# A nanobody against a Chitinophaga I42 protease inhibitor

The surface our nanobody covers combines strands near the start of the target chain with a short helical stretch and the loops around it. It offers hydrophobic side chains, exposed backbone and scattered charges. The target is a protease inhibitor I42 family protein from Chitinophaga.

Target sequence: MDTIVKTIKTGSSVPVILPGMGTAGFQWFHSTENGHCIEIKPYDYTQDSIVRDAGTSNDEVFMITGVLPGHARVTFEQRRVWEKDGQIINTQTFDITVTQ

Starting nanobody: QVQLVETGGGLVQTGGSLRLSCKASGRNFSVDIMGWFRQAPGKERDFVAKINWELGYPTYADSVKGRFTISRDNASNMVYLLMNNLKPEDTAVYYCAALVFLKEPGKPGRLKIYWGQGTQVTVSS

Predicted complex (target, then binder):
Amino acid sequence: MDTIVKTIKTGSSVPVILPGMGTAGFQWFHSTENGHCIEIKPYDYTQDSIVRDAGTSNDEVFMITGVLPGHARVTFEQRRVWEKDGQIINTQTFDITVTQ
Amino acid sequence: QVQLVETGGGLVQTGGSLRLSCKASGRNFSVDIMGWFRQAPGKERDFVAKINWELGYPTYADSVKGRFTISRDNASNMVYLLMNNLKPEDTAVYYCAALVFLKEPGKPGRLKIYWGQGTQVTVSS
């Protein structure tokens, strides 16, 4: 598992696009270490039919925005929505450095 | 602001192979996904293949799995589609598509889809 490294300026954003399996009941869940320097929100692109035409309708998109200078680690884990002890089938980690 | 240019189309016999290429060029953007769609005469545009840019993860339409391979070169913003064992039903105009993140100075970044002009692939029996 490779950690992806990103550097962003305060006020700037970077998208995270993760391969989806929503029809199979899997979703990506995230957790953050030292998360006060960033904001993570789902990106709502589903209203744009052109985005769906590019074959991204099953993918999950998150927008990470730099809020304060610092370093955060974001871990995304893919597992079934309905299972409290569900198996993690994929993991992707991001190391985010926020600069002035 | 982003342009996509496809190359590599042409005429080929059934069972033959072709390799399509597409380059994304412009300023103030990064690629998030690139892929291929095709449109046969009188039909809607159909998904063929896409590749997640950062992760390198490919996705294929069922009709091309095992015959087509998508790959990318991150440094050059190039995507490739290797089409093997071509059939007459693969005849279509093939369009490159890219989901990019626009990073214009002074504006919030946003995702946008760009399309190429298409390249003709004709598979003769």
């Amino acid at each position: 598992m490779d950690t992806i490294v990103k550097t962003i300026k305060t006020g700037s954003s970077v998208p995270v696009i993760l391969p989806g399996m929503g029809t199979a009941g899997f979703q990506w869940f995230h957790s953050t270490e030292n998360g006060h320097c960033i904001e993570i929100k789902p990106y709502d692109y589903t209203q744009d039919s052109i985005v769906r035409d590019a074959g991204t309708s099953n993918d999950e998109v998150f927008m990470i925005t730099g809020v304060l200078p610092g370093h955060a680690r974001v871990t995304f884990e893919q597992r079934r929505v309905w299972e409290k002890d569900g198996q993690i089938i994929n993991t992707q980690t991001f190391d985010i450095t926020v600069t002035q | 602001q982003v342009q996509l240019v496809e190359t590599g189309g042409g005429l080929v016999q059934t069972g033959g192979s072709l390799r399509l290429s597409c380059k994304a060029s412009g300023r103030n953007f990064s690629v998030d996904i690139m892929g291929w769609f095709r449109q046969a005469p009188g039909k809607e545009r159909d998904f063929v293949a896409k590749i997640n840019w950062e992760l390198g993860y490919p996705t294929y339409a069922d009709s091309v799995k095992g015959r087509f391979t998508i790959s990318r070169d991150n440094a050059s913003n190039m995507v490739y589609l290797l089409m093997n064992n071509l059939k007459p039903e693969d005849t279509a105009v093939y369009y490159c598509a890219a989901l990019v993140f626009l990073k214009e100075p002074g504006k919030p970044g946003r995702l946008k889809i760009y399309w190429g002009q298409g390249t003709q692939v004709t598979v003769s029996s």

Numbering runs sequentially along each chain, with no antibody scheme. Every structure and every verdict here comes from computer prediction, with nothing measured at the bench. Each step makes a substitution in the parent, the best design so far, and is judged against it.

## 1. N52I

We begin in CDR2 with N52I, which is predicted to improve binding. The asparagine hydrogen-bonds to the backbone of target I17, whereas isoleucine rests against both I17 and P19. Covering these nonpolar side chains seems to be worth more than the hydrogen bond. This design becomes the parent.

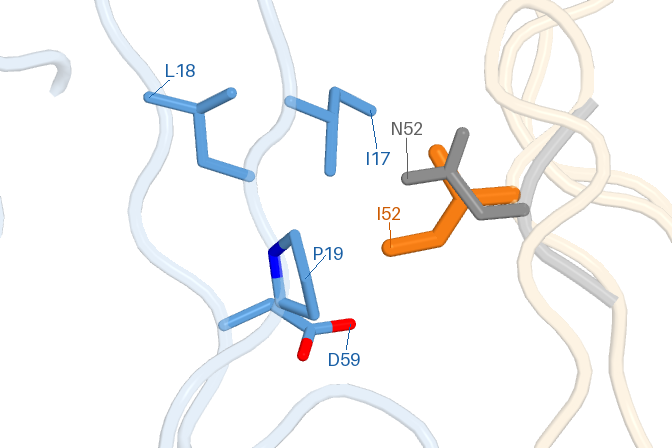
N52I beside target I17, L18, P19 and D59, with the old side chain gray, the new one orange and target residues blue. Here and below, any dashes link polar atoms that lie close in one sampled model; a bond that most other predictions lack is treated as absent in the text.

## 2. I52V

With I52V, computed binding goes down. Valine, one carbon shorter, still touches target I17 but no longer reaches P19, which suggests that spanning the pair matters. We keep isoleucine.

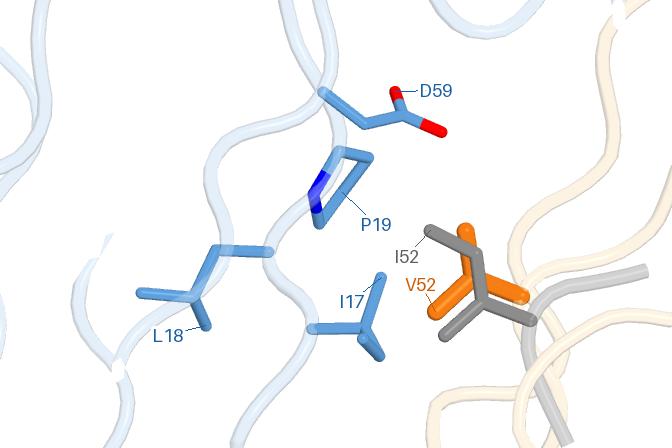
I52V with target I17, L18, P19 and D59.

## 3. L111T

In CDR3, L111T is predicted to impair binding severely. Leucine lies against target P15, while threonine meets Y45 and hydrogen-bonds to D48. The nanobody settles differently: its L99 also reaches Y45, and its K50 loses hold of target G55. The new polar contact apparently cannot pay for the rearrangement, and the parent stands.

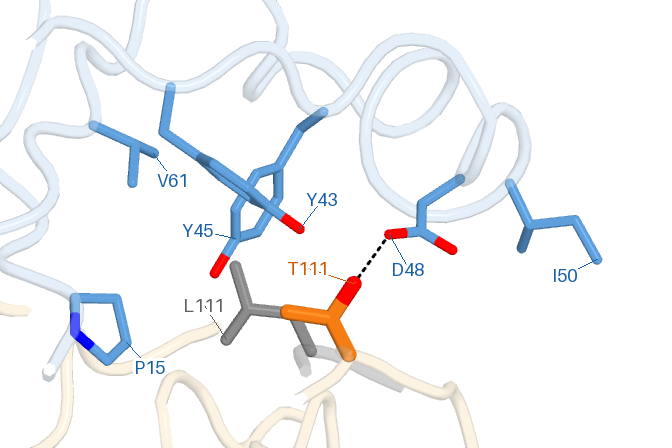
L111T among target P15, Y43, Y45, D48 and I50.

## 4. F101R

F101R sends computed binding sharply down. The CDR3 phenylalanine sits against target S13, P15 and M63, but with arginine the model finds no reliable placement for the nanobody. A flexible, charged chain is probably a poor substitute for a ring on this largely nonpolar patch. Phenylalanine stays.

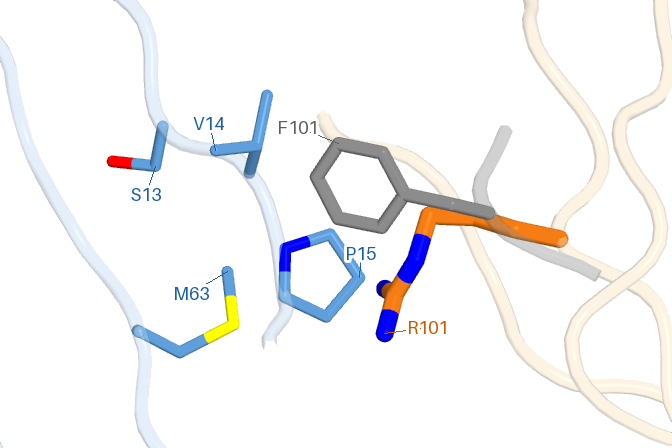
F101R with target S13, V14, P15 and M63.

## 5. I52G

I52G is predicted to impair binding greatly. Glycine has no side chain to cover target I17 and P19, and the modelled complex becomes too uncertain to read. Lost nonpolar contact is a likely cause, perhaps along with a looser CDR2 backbone. The substitution is dropped.

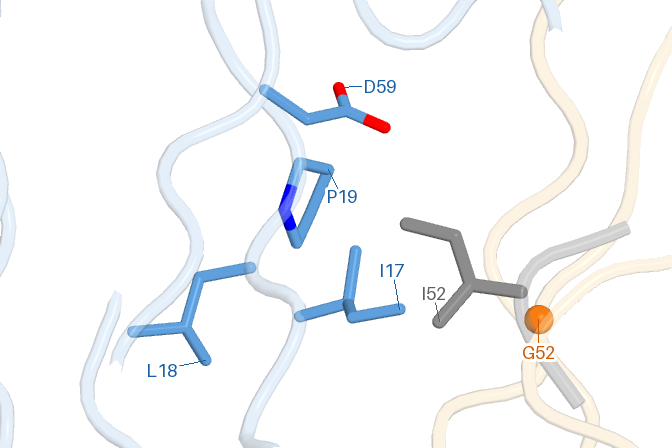
I52G beside target I17, L18, P19 and D59.

## 6. K50H

Computed binding falls with K50H. This CDR2 lysine forms a salt bridge with target D59 and a hydrogen bond to the backbone of G55. Histidine touches G55 and T56 but offers D59 only a hydrogen bond. Although the backbone of binder R110 gains a bond to target Y43, the lost charge pair seems to weigh more. We retain lysine.

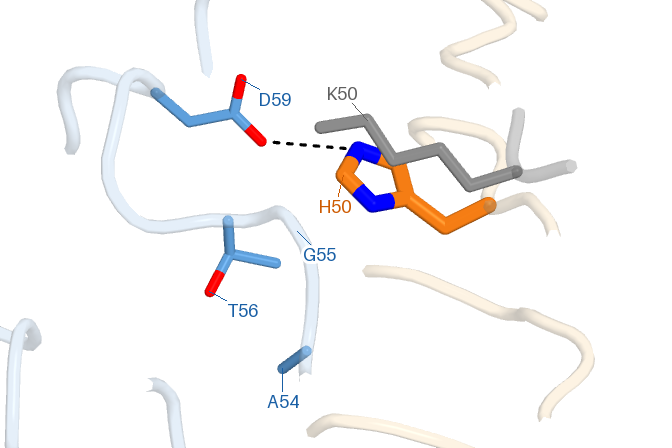
K50H with target A54, G55, T56 and D59.

## 7. L111A

L111A leaves predicted binding essentially unchanged. Alanine gives up the contact with target P15 and only grazes Y45 and I50. Leucine's bulk therefore looks dispensable, and threonine's trouble may lie in its polarity or branching. With no gain, the parent stays.

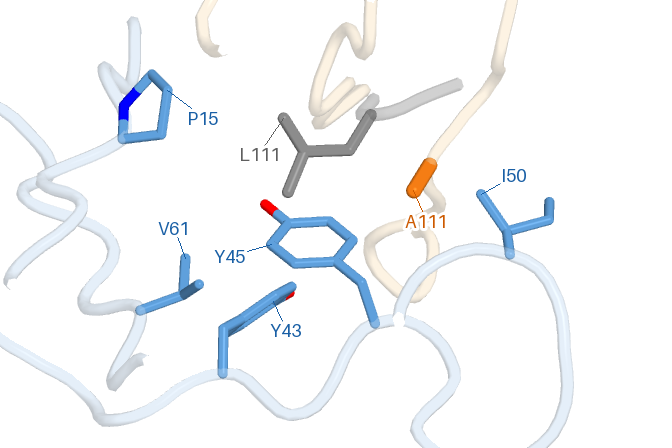
L111A among target P15, Y43, Y45 and I50.

## 8. E54D

For E54D, in CDR2, computed binding goes up. Glutamate touches target I4 and forms a salt bridge with K6; aspartate keeps the bridge without the I4 contact. The shorter acid may hold its charge in place with less flexibility. The bond from binder R110 to target Y43 also appears, so the cause is uncertain. The parent is now N52I/E54D.

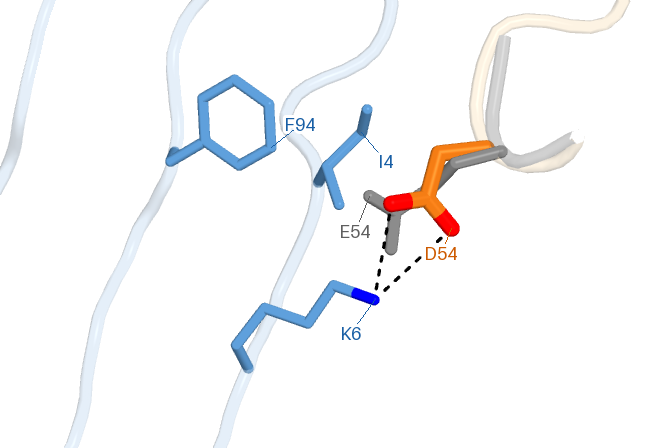
E54D with target I4, K6 and F94.

## 9. D32Q

D32Q, in CDR1, makes little difference to computed binding. Aspartate touches target I17, and glutamine reaches P15 as well. Elsewhere, binder F101 trades target I17 and Y43 for S13 and M63, binder L111 meets P15, and binder L55 leaves Q92. These changes may simply cancel, and we keep aspartate.

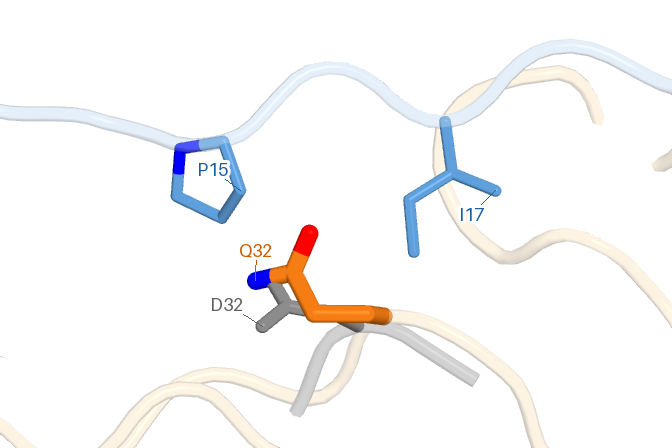
D32Q beside target P15 and I17.

## 10. L111H

L111H is predicted to impair binding heavily. In this parent the leucine touches target I50, whereas histidine lies against P15. Binder F101 gains target M63 but loses I17, Y43 and Y45. Taken with threonine and alanine, this suggests that position 111 tolerates shrinking much better than polarity. Leucine remains.

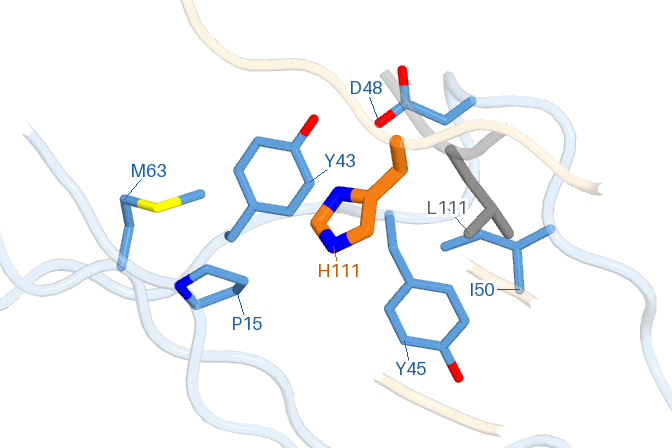
L111H among target P15, Y43, Y45, I50 and M63.

## 11. K50Q

K50Q lowers computed binding. Glutamine hydrogen-bonds to target D59 but gives up lysine's salt bridge and its contacts with G55 and T56; binder I33 touches T56 instead. As with histidine, a neutral hydrogen bond seems unable to replace the positive charge. The parent is unchanged.

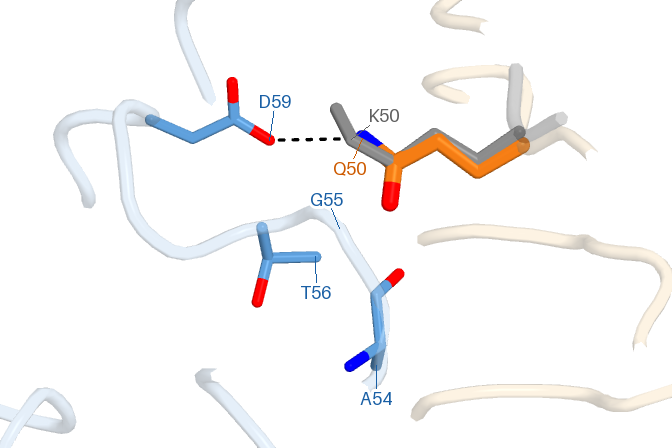
K50Q with target A54, G55, T56 and D59.

## 12. K103H

With K103H, in CDR3, predicted binding holds level. Histidine keeps lysine's contacts with target S13 and M63 and adds Y43, while binder K50 loses its hold on target G55. This lysine has no salt bridge to lose, which may explain the tolerance. We do not carry the substitution forward.

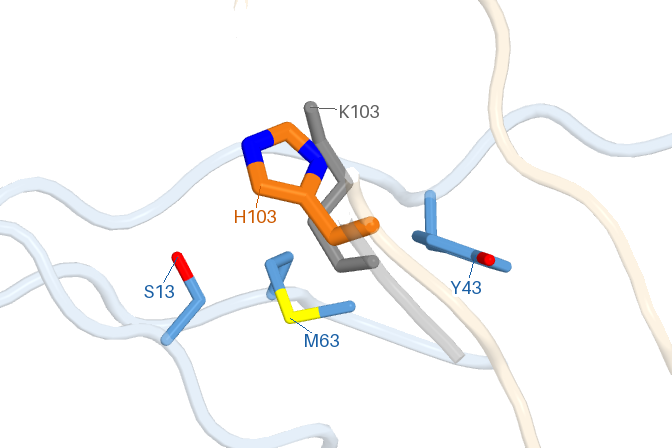
K103H beside target S13, Y43 and M63.

## 13. I113D

I113D, also in CDR3, is predicted to improve binding. Isoleucine merely brushes target I50. Aspartate nestles against S49 and V51, hydrogen-bonding to S49 and to the backbone of I50 and V51. A carboxylate suits the free backbone NH groups at the start of a helix, and that is plausibly its role here.

The nanobody also repositions. Its I33 reaches target V51, and framework F37 meets target I50. Binder K50 exchanges target G55 for the backbone of R52, and binder L55 leaves Q92. The gain may draw on this whole arrangement. Our parent becomes N52I/E54D/I113D.

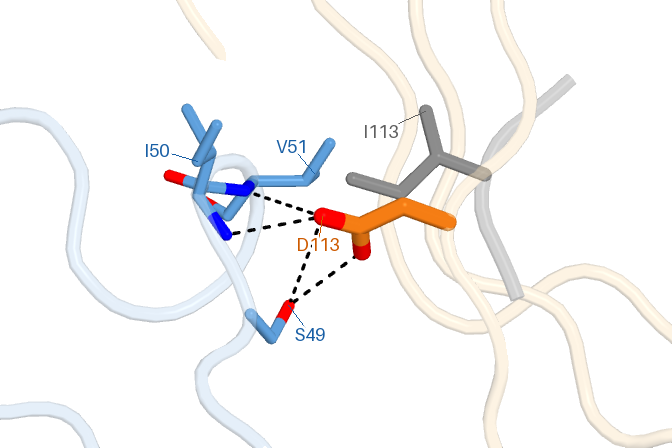
I113D with target S49, I50 and V51.

## 14. L99F

Computed binding drops with L99F. This CDR3 leucine rests on target V51, while phenylalanine meets I50 and A54 and the nanobody moves. Binder F101 and L55 gain contacts, but binder I33 loses target I17 and V51, and framework F47 loses target G55. The ring probably fits this space less well, so leucine stays.

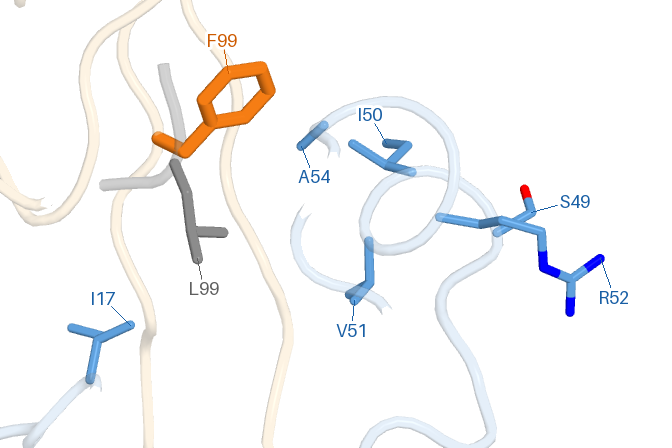
L99F among target I17, I50, V51 and A54.

## 15. D32Q

Tried on the present parent, D32Q again has no appreciable effect on predicted binding. Both side chains touch target P15 and I17, so the negative charge appears unimportant here. We leave aspartate in place.

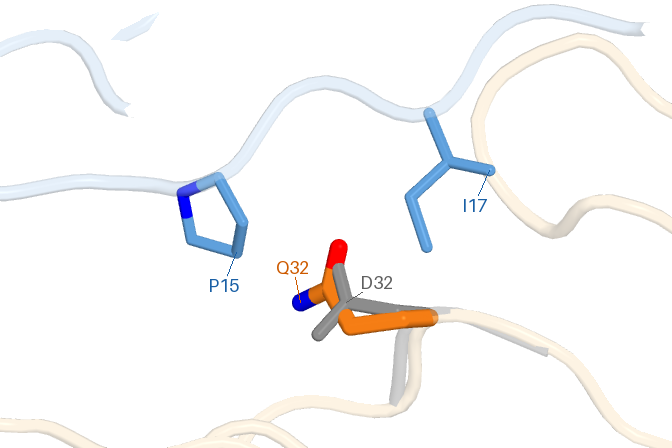
D32Q with target P15 and I17.

## 16. L99H

L99H is predicted to impair binding. Histidine keeps the contact with target V51, touches R52, and hydrogen-bonds to S49 and R52, so the contacts alone do not explain the decline. Given the phenylalanine result, this site may prefer an aliphatic chain to a ring. The parent stands.

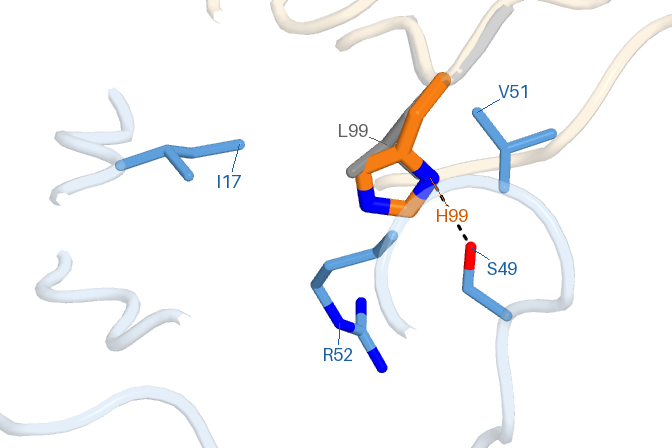
L99H beside target S49, V51 and R52.

## 17. I52M

Under I52M, computed binding goes down. Methionine keeps target P19 and reaches L18 and D59, but leaves I17. Binder K50 gains hydrogen bonds to target V51 and T56 while losing contact with A54. Of the side chains tried at binder position 52, only isoleucine covers both I17 and P19, which likely explains its advantage. We keep it.

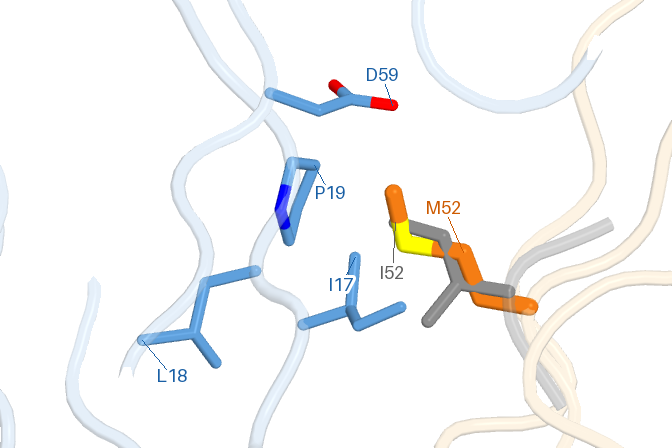
I52M with target I17, L18, P19 and D59.

## 18. Y57S

Predicted binding stays about the same with Y57S, in CDR2. Serine still touches target P19, as tyrosine does. Binder L55 picks up target L18 and Q92, while binder K50 loses contact with A54. The aromatic ring seems unnecessary, but removing it brings no gain, and tyrosine stays.

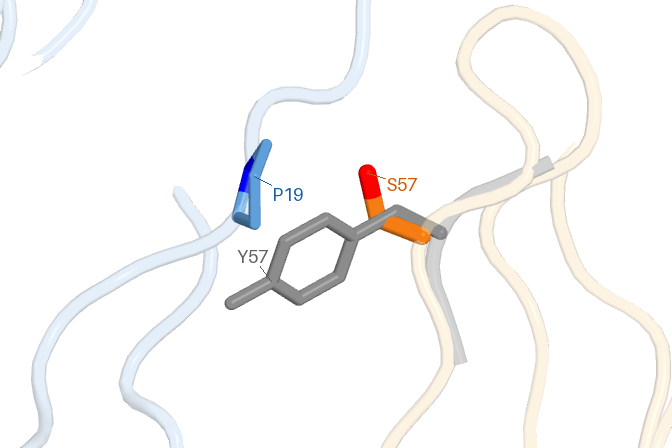
Y57S beside target P19.

## What this target wants

The best design is N52I/E54D/I113D. It is predicted to bind far better than the starting nanobody, and its interface is modelled with confidence.

Final sequence: QVQLVETGGGLVQTGGSLRLSCKASGRNFSVDIMGWFRQAPGKERDFVAKIIWDLGYPTYADSVKGRFTISRDNASNMVYLLMNNLKPEDTAVYYCAALVFLKEPGKPGRLKDYWGQGTQVTVSS

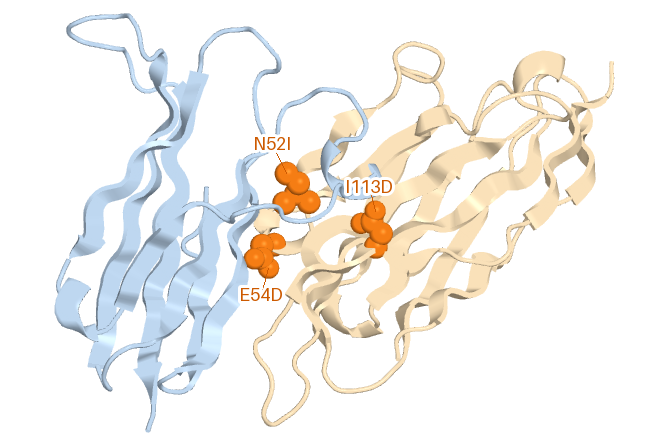
The whole final complex, with the target pale blue, the binder pale orange and the side chains that differ from the start as orange spheres.

The predictions favor nonpolar cover for the target's strands: isoleucine at binder position 52 spanning I17 and P19, and phenylalanine at 101 over S13, P15 and M63. Against target V51, they favor leucine at 99.

Around these, they favor well-placed charges. Binder K50 pairs with target D59, a short acid at binder 54 pairs with K6, and aspartate at 113 bonds to S49 and the helix backbone. Binder positions 32, 57 and 103 tolerate the substitutions tried, and 111 accepts alanine.

The predictions argue against shortening or lengthening the side chain at binder position 52, neutralizing 50, placing a ring at 99, and putting arginine at 101 or a polar residue at 111. New hydrogen bonds alone are a poor guide on this surface, since several substitutions make them and still lower computed binding.